Nanobody variants against PqqA binding protein

The target was PqqA binding protein from Pseudomonadota: MSETTLNDIPQLRRGFRFQWEPAQNCHVLLYPEGMVKLNDSAAAILGQVDGDRSIAAIVAALRERFPESDGIEEDVLEFLEVARERSWIELH

The starting nanobody, numbered sequentially along its chain, was: QLQLVESGGGLVQAGGSMRLSCAASGTIVQNDVGWHRQAPGKQRELVAKIRGGDTYYDDSVKGRFTISRDNTKNTVYLQMNSLKVEDTAVYYCAADSLRNPDGSYWGQGTQVTVSS

The predicted pose of the binder on its target:
Amino acid sequence: MSETTLNDIPQLRRGFRFQWEPAQNCHVLLYPEGMVKLNDSAAAILGQVDGDRSIAAIVAALRERFPESDGIEEDVLEFLEVARERSWIELH
Amino acid sequence: QLQLVESGGGLVQAGGSMRLSCAASGTIVQNDVGWHRQAPGKQRELVAKIRGGDTYYDDSVKGRFTISRDNTKNTVYLQMNSLKVEDTAVYYCAADSLRNPDGSYWGQGTQVTVSS
Repeated sequence: MSETTLNDIPQLRRGFRFQWEPAQNCHVLLYPEGMVKLNDSAAAILGQVDGDRSIAAIVAALRERFPESDGIEEDVLEFLEVARERSWIELH
Repeated sequence: QLQLVESGGGLVQAGGSMRLSCAASGTIVQNDVGWHRQAPGKQRELVAKIRGGDTYYDDSVKGRFTISRDNTKNTVYLQMNSLKVEDTAVYYCAADSLRNPDGSYWGQGTQVTVSS
């Protein structure tokens, strides 16, 4: 079983782009055949994915940005696992 | 995992006031949080929504209902004033879903009954 860990480094798969979409008033994930609209929580996490920082570093950045929130680590791991299952990202 | 618990519903006379609470566990990452209601025999409808600092209200409640958020308690409120019998419904809160990144988690609902 391949399990997502804090030492993994997430990166968008080739062909996917994360950006703000003014017409939809939300962040989107673009790929050659379509677009995925992202809720704000998913966008906040995905916006930290750069192919260089580890999941631990992403969690730390989000904790700094949202210091009143509990459960950020679990939420990040949960979302990134979903993103991996949907082939939006790779883990290295 | 995000879980939502509504509270504050009950019976109130027309013209009265009531405050609903939606407590969330998990991250409060600029959530798009809304209150919906479903009256008997009707479809569920969006009543009010808060996203960041921006608010939206359905025309039927504008000026009477106020949505607000307390980020320190991870809680969203719906203050309902000047209640009418037509406001009788089950009220649900909904928040961003991490399992479905374009979807929402829903609470169990709380009954609001406005008597004449």

All structures and outcomes here were computed predictions, and none was tested by experiment.

The first step was Pro101→Asn in the binder's CDR3. The proline lay against target Phe79, Val82 and Trp88, and its backbone hydrogen-bonded to target Asn39. Relative to the starting baseline, the mutation weakened the predicted association. No reliable bound structure emerged, but a polar amide was probably a poor match for this hydrophobic patch.

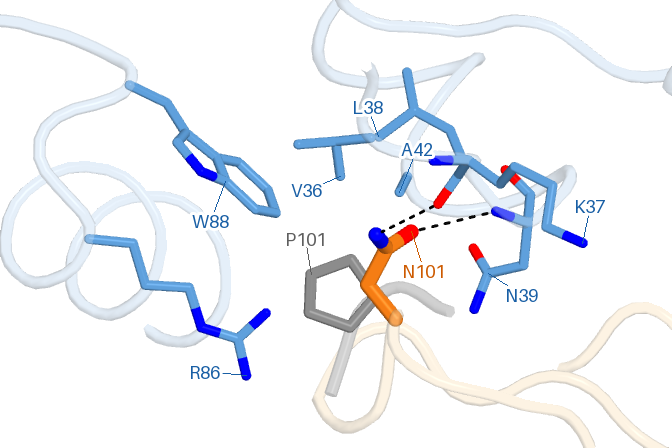
Pro101→Asn, with the old side chain in gray, the new one in orange, and target residues including Asn39 and Trp88 in blue. Here and below, any dashes link polar atoms that lie close in one sampled model; the discussion ignores those that don't recur across predictions.

Pro101→Leu replaced the same proline beside target Phe79, Val82 and Trp88. The prediction was that binding would be compromised if this mutation were made. Again the binder could not be placed with confidence. Hydrophobicity alone seemed insufficient, and proline's compact shape or backbone restraint may have mattered.

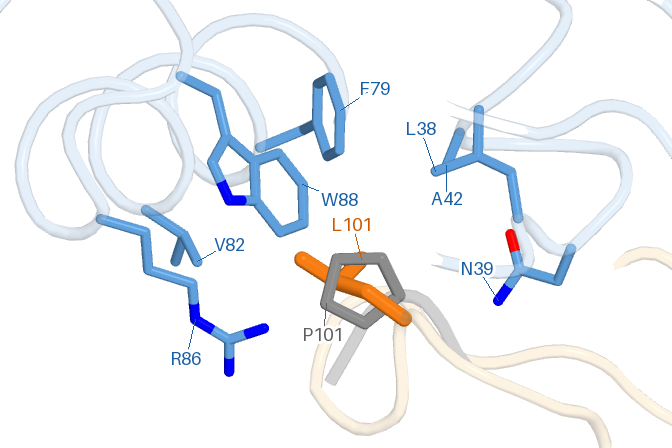
Pro101→Leu with target Asn39, Phe79, Val82 and Trp88.

Thr27→His changed a CDR1 residue that only grazed target Asp75. Following this mutation, the binder was expected to bind much more tightly, and it became the baseline. His27 itself held no stable contact with the target. Binder Arg99 gained a salt bridge to target Glu85 and stopped packing against Glu78, while binder Asp96 lost its hydrogen bond to the target's Asp40 backbone. These shifts did not readily explain so large a gain.

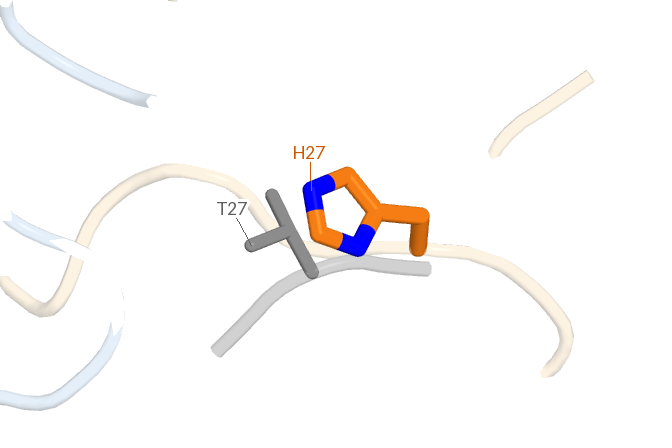
Thr27→His, with the old binder overlaid on the new pose and no target residue near enough to draw.

Pro101→Thr returned to the proline resting on target Phe79, Val82 and Trp88. Compared with the His27 baseline, it was predicted to reduce affinity. Threonine kept the backbone bonds to target Asn39 and the contacts with both aromatic rings, but touched Ala42 in place of Val82. Binder Asp102 also met target Lys37. Losing the proline ring may have cost some fit or rigidity in this background.

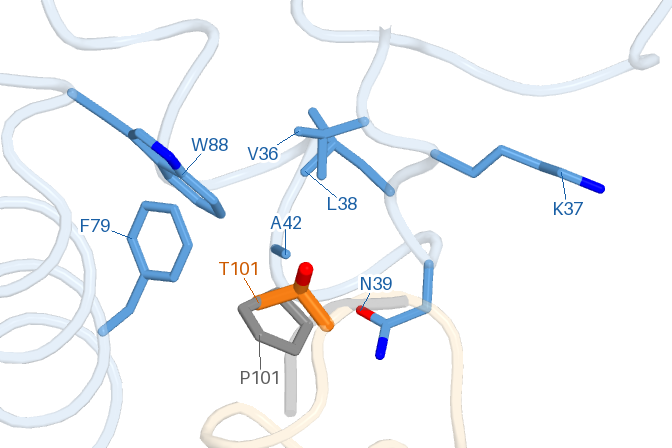
Pro101→Thr with target Asn39, Ala42, Phe79 and Trp88.

Val29→Phe enlarged a CDR1 residue in marginal contact with target Asp75. Relative to the baseline, it was predicted to be detrimental to binding. The ring lay against target Ser41, Phe66 and Asp75, and the residue's backbone bonded to Asp75. However, binder Gln30 lost its own backbone bond to that aspartate, and binder Arg99 lost its bridge to target Glu85. Making room for the ring probably displaced useful interactions.

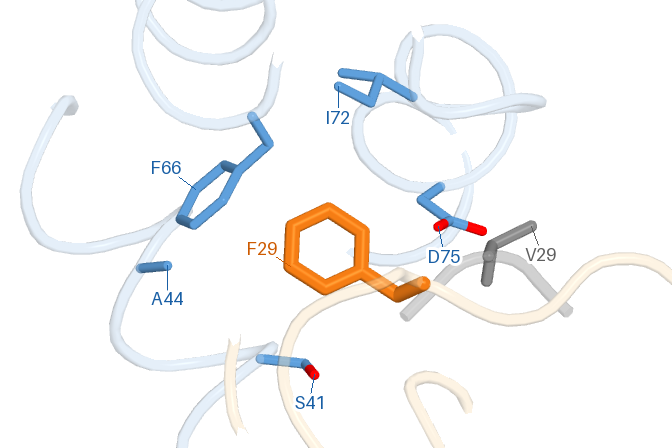
Val29→Phe with target Ser41, Phe66 and Asp75, the old binder overlaid on the new pose.

Asp96→Glu lengthened a CDR3 side chain that sat against target Asn39 and Ser41 and hydrogen-bonded to the serine's backbone and hydroxyl. Relative to the baseline, it greatly weakened the modelled association, and no dependable bound arrangement was found. Since the charge was unchanged, the likely cause was that those bonds needed aspartate's shorter reach.

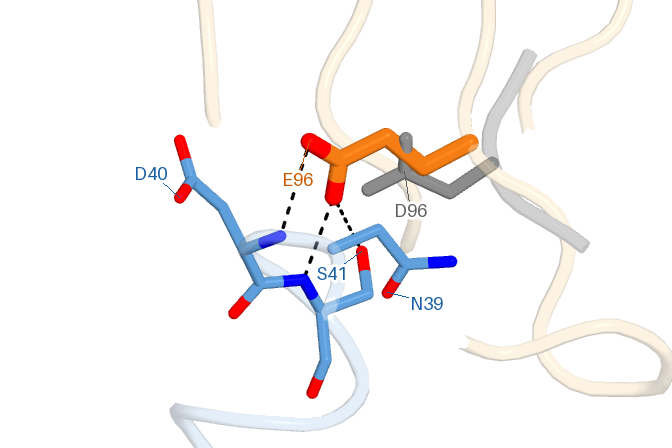
Asp96→Glu with target Asn39, Asp40 and Ser41.

Arg51→Asn altered CDR2, where the arginine packed against target Asp40 and formed a salt bridge with it, while lying near the like charge of target Arg65. With this mutation, the prediction indicated, binding would be compromised. Asn51 scarcely reached Asp40, and the links from binder Gln30 and Arg99 to target Asp75 and Glu85, respectively, disappeared. The shorter side chain probably left this surface poorly covered.

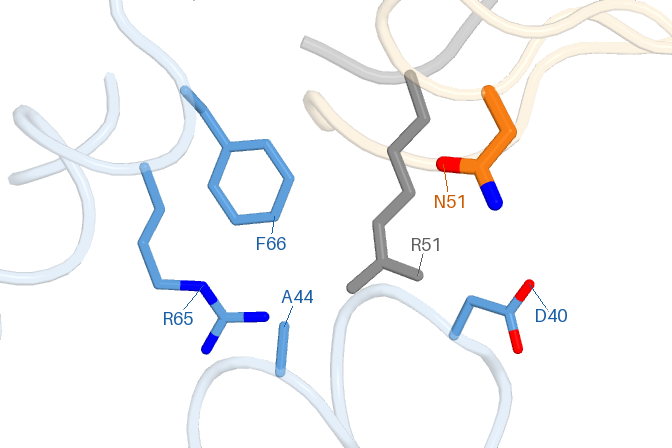
Arg51→Asn with target Asp40, Ala44, Arg65 and Phe66.

Arg51→Asp reversed the charge facing target Asp40. Following it, the binder was expected to bind less tightly than the baseline. Asp51 sat close to that acid, and the same Gln30 and Arg99 links were lost. Binder Val29 gained a backbone bond to target Asp75, and framework Asn71 gained packing and a hydrogen bond with target Glu68. These apparently could not offset the short reach and charge repulsion.

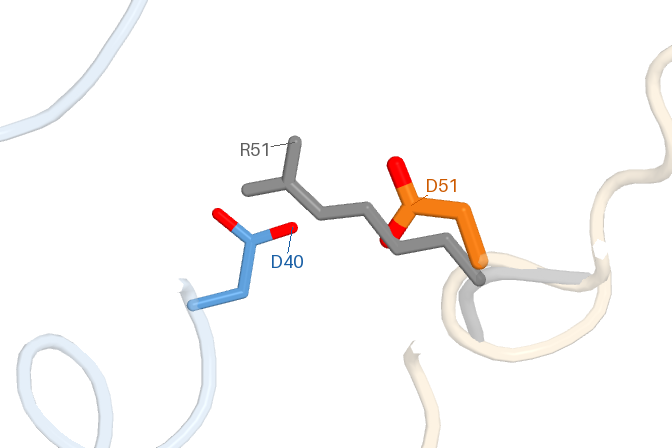
Arg51→Asp with target Asp40, the old binder overlaid on the new pose.

Leu98→Trp replaced a CDR3 leucine nestled among target Ser41, Ala42, Ile45, Asp75, Glu78 and Phe79. Compared with the baseline, it was predicted to reduce affinity sharply. The complex was too uncertain to assign contacts, but the indole was plausibly too bulky for this space between helices.

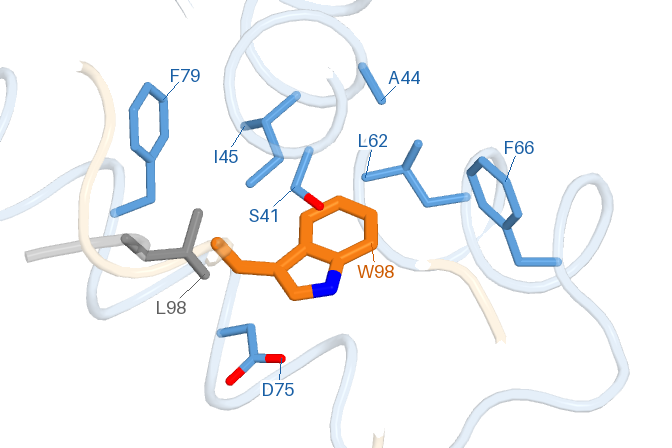
Leu98→Trp with target Ser41, Ile45, Asp75 and Phe79.

Arg51→Ile put a branched hydrocarbon in place of the arginine paired with target Asp40. It was computed to be strongly detrimental to binding relative to the baseline. Ile51 only brushed Asp40. Binder Asp32 gained a hydrogen bond to target Ser41 and binder Asp96 one to the target's Asp40 backbone, but the Gln30 and Arg99 links went again. Isoleucine seemed to give up arginine's interactions without supplying packing in return.

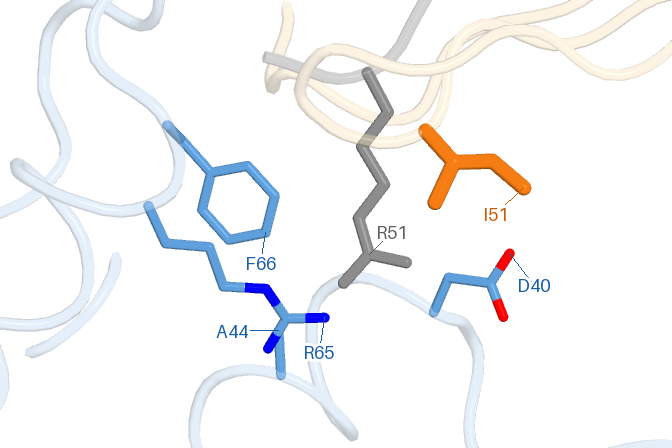
Arg51→Ile with target Asp40, Ala44, Arg65 and Phe66.

Asn31→Arg changed a CDR1 residue that made only glancing contact with target Ser69. Relative to the baseline, it strengthened the predicted association, and it was carried forward with His27. Arg31 formed salt bridges with target Asp75 and Glu78. Binder Val29 settled against target Ser69, and binder Gln30 exchanged its backbone bond to target Asp75 for bonds to Ser69 and the Gly71 backbone. Binder Arg51 stopped packing against target Asp40. A long, positive side chain likely suited the acidic face of the helix bearing Asp75 and Glu78.

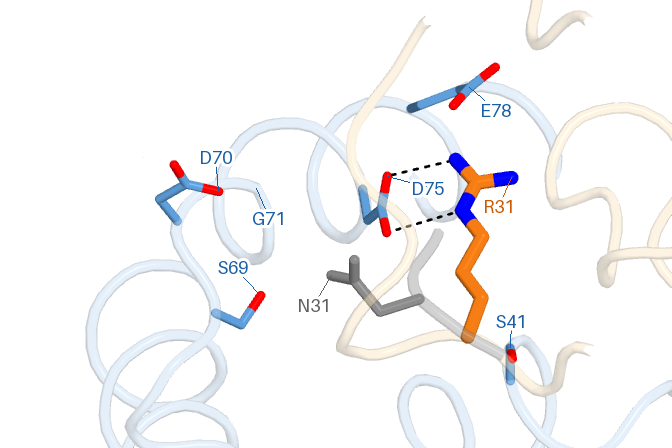
Asn31→Arg with target Ser69, Asp75 and Glu78.

Ser97→His altered a CDR3 residue whose backbone hydrogen-bonded to target Asn39. Were it made in the His27/Arg31 baseline, predicted binding would be severely compromised. The backbone bond survived, binder Pro101 shifted from target Val82 to Leu38, and binder Arg51 and Arg99 gained packing with target Asp40 and Glu78, respectively. The larger residue may have disturbed the loop, though the contacts did not account for the size of the loss.

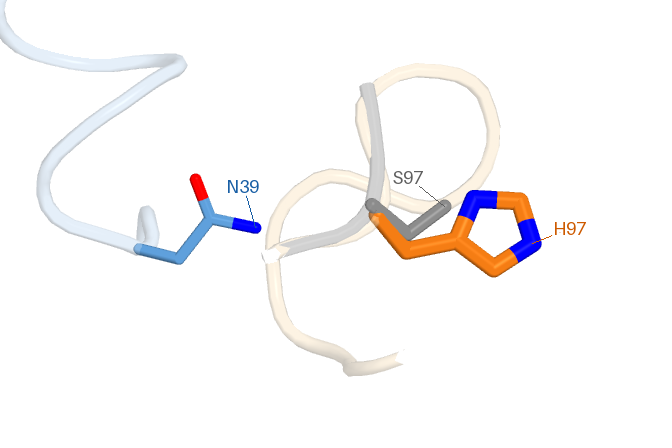
Ser97→His with target Asn39.

Gly103→Asp added a side chain at another CDR3 position bonded through its backbone to target Asn39. Following this step, the binder was expected to bind far less tightly than the baseline. That bond remained, and binder Arg99 gained packing and a salt bridge with target Glu78, so the contacts offered no explanation. The loop may have needed a backbone shape that glycine adopts more easily.

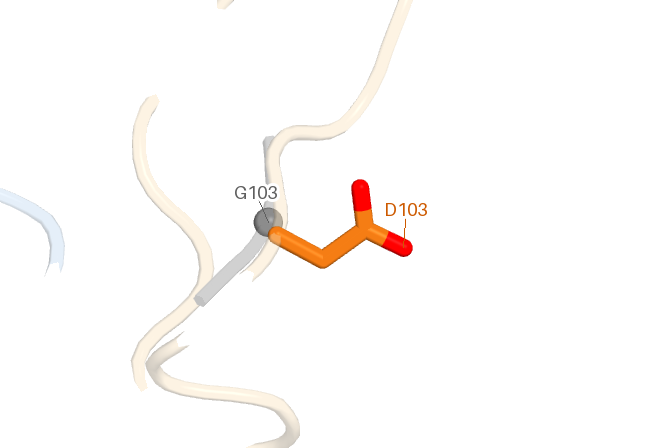
Gly103→Asp, with no target residue near enough to draw.

Pro101→Met put a long, flexible side chain where proline met target Phe79, Val82 and Trp88. Compared with the baseline, it was predicted to reduce affinity greatly. Methionine kept those contacts and the bonds to target Asn39, and also reached Leu38 and Ala42. Binder Arg51 and Arg99 gained packing, but binder Leu98 lost target Phe79. The extra bulk may have crowded the leucine while the loop lost proline's restraint.

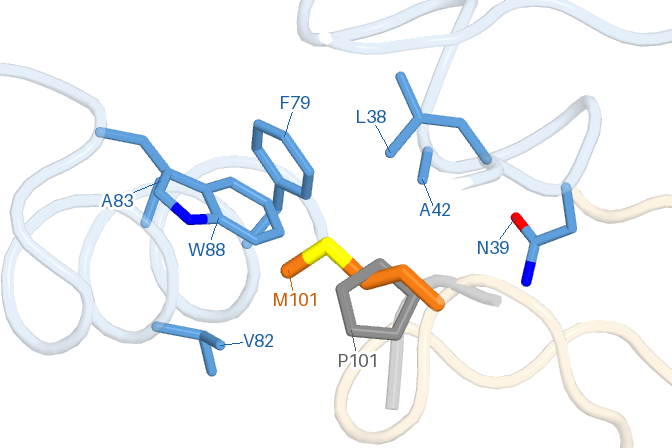
Pro101→Met with target Leu38, Ala42, Phe79, Val82 and Trp88.

Arg51→Phe replaced an arginine that, in this baseline, hydrogen-bonded to the target's Asp40 backbone, lay against Phe66 and sat near Arg65. The mutation was predicted to be beneficial for binding, and it joined His27 and Arg31 in the baseline. Phe51 spread across target Asp40, Ser41, Ala44 and Phe66. Binder Asp96 regained its bond to the target's Asp40 backbone, while binder Gln30 lost its bond to target Gly71. The broad ring probably covered surface that asparagine, aspartate and isoleucine had missed in the earlier baseline, and it also removed a positive charge near target Arg65.

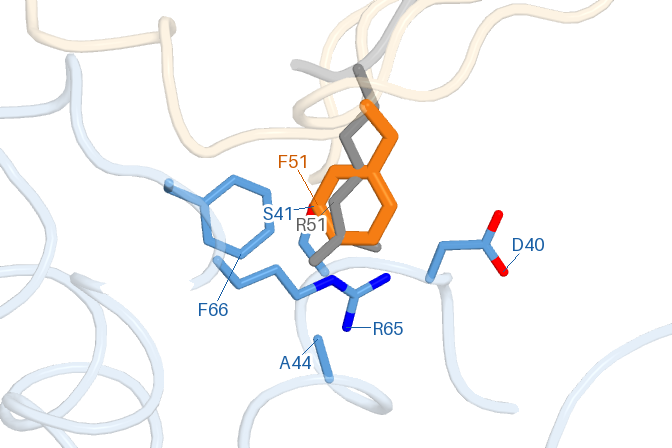
Arg51→Phe with target Asp40, Ser41, Ala44, Arg65 and Phe66.

Gln30→Ile changed a CDR1 residue that touched target Phe66, Gly71, Ile72 and Asp75 and hydrogen-bonded to Ser69 and Asp75. Relative to the baseline, it did not appreciably alter the modelled association, and Gln30 stayed. Ile30 lay against target Ile45, Phe66, Ile72 and Asp75, with a backbone bond to Ser41. Binder His27 gained contact with target Asp70, and binder Leu98 lost target Ala42. Hydrophobic packing seemed roughly to repay the lost side-chain hydrogen bonds.

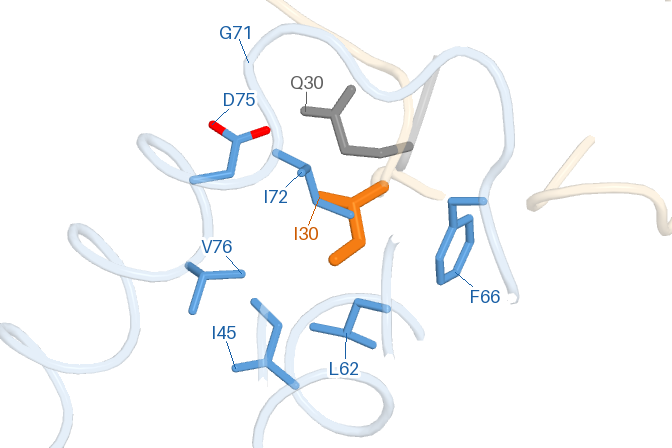
Gln30→Ile with target Ile45, Phe66, Ile72 and Asp75.

Pro101→Thr was then made in the His27/Arg31/Phe51 baseline, where proline still rested on target Phe79, Val82 and Trp88. The prediction was that binding would be essentially untouched, and Pro101 was kept. Threonine again preserved the bonds to target Asn39 and traded Val82 for Ala42, but now also hydrogen-bonded to Arg86. Binder His27 met target Asp70 as well. The added bond may have offset the cost seen earlier.

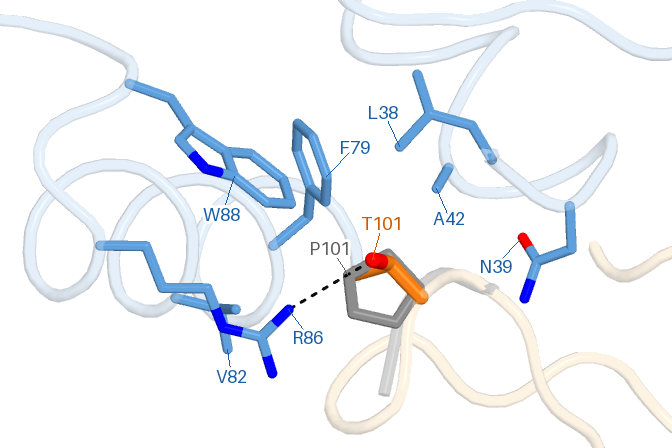
Pro101→Thr with target Asn39, Ala42, Phe79, Arg86 and Trp88.

The best design overall carried Thr27→His/Asn31→Arg/Arg51→Phe. It had a confidently modelled interface and was predicted to bind far better than the start. Its sequence was: QLQLVESGGGLVQAGGSMRLSCAASGHIVQRDVGWHRQAPGKQRELVAKIFGGDTYYDDSVKGRFTISRDNTKNTVYLQMNSLKVEDTAVYYCAADSLRNPDGSYWGQGTQVTVSS

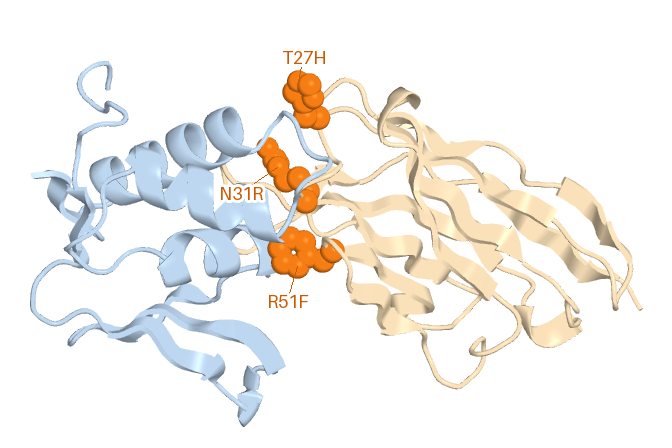
The whole final complex, with the target in pale blue, the binder in pale orange, and the side chains that differ from the start as orange spheres.

The predictions favored a closely fitted CDR3. Binder Asp96 supplied a short acid for hydrogen bonds to target Asp40 and Ser41, and the backbones of binder Ser97, Pro101 and Gly103 held target Asn39. Binder Leu98 provided a medium-sized hydrophobic group beside target Ile45 and Phe79. Position 101 suited a compact residue against target Phe79, Val82 and Trp88, with threonine matching proline in only one background. Around this core, the predictions favored a long positive side chain at binder position 31, facing target Asp75 and Glu78, and an aromatic ring at 51, over target Ala44 and Phe66. Histidine was preferred to threonine at 27 for unclear reasons, and 30 accepted glutamine or isoleucine.

The binder changes to avoid, by the same predictions, were added bulk at 29, 96, 97, 98 and 103, asparagine, leucine or methionine at 101, and side chains at 51 too short to cover the target surface. Extra contacts alone were a poor guide, since several variants gained them and still lost predicted affinity.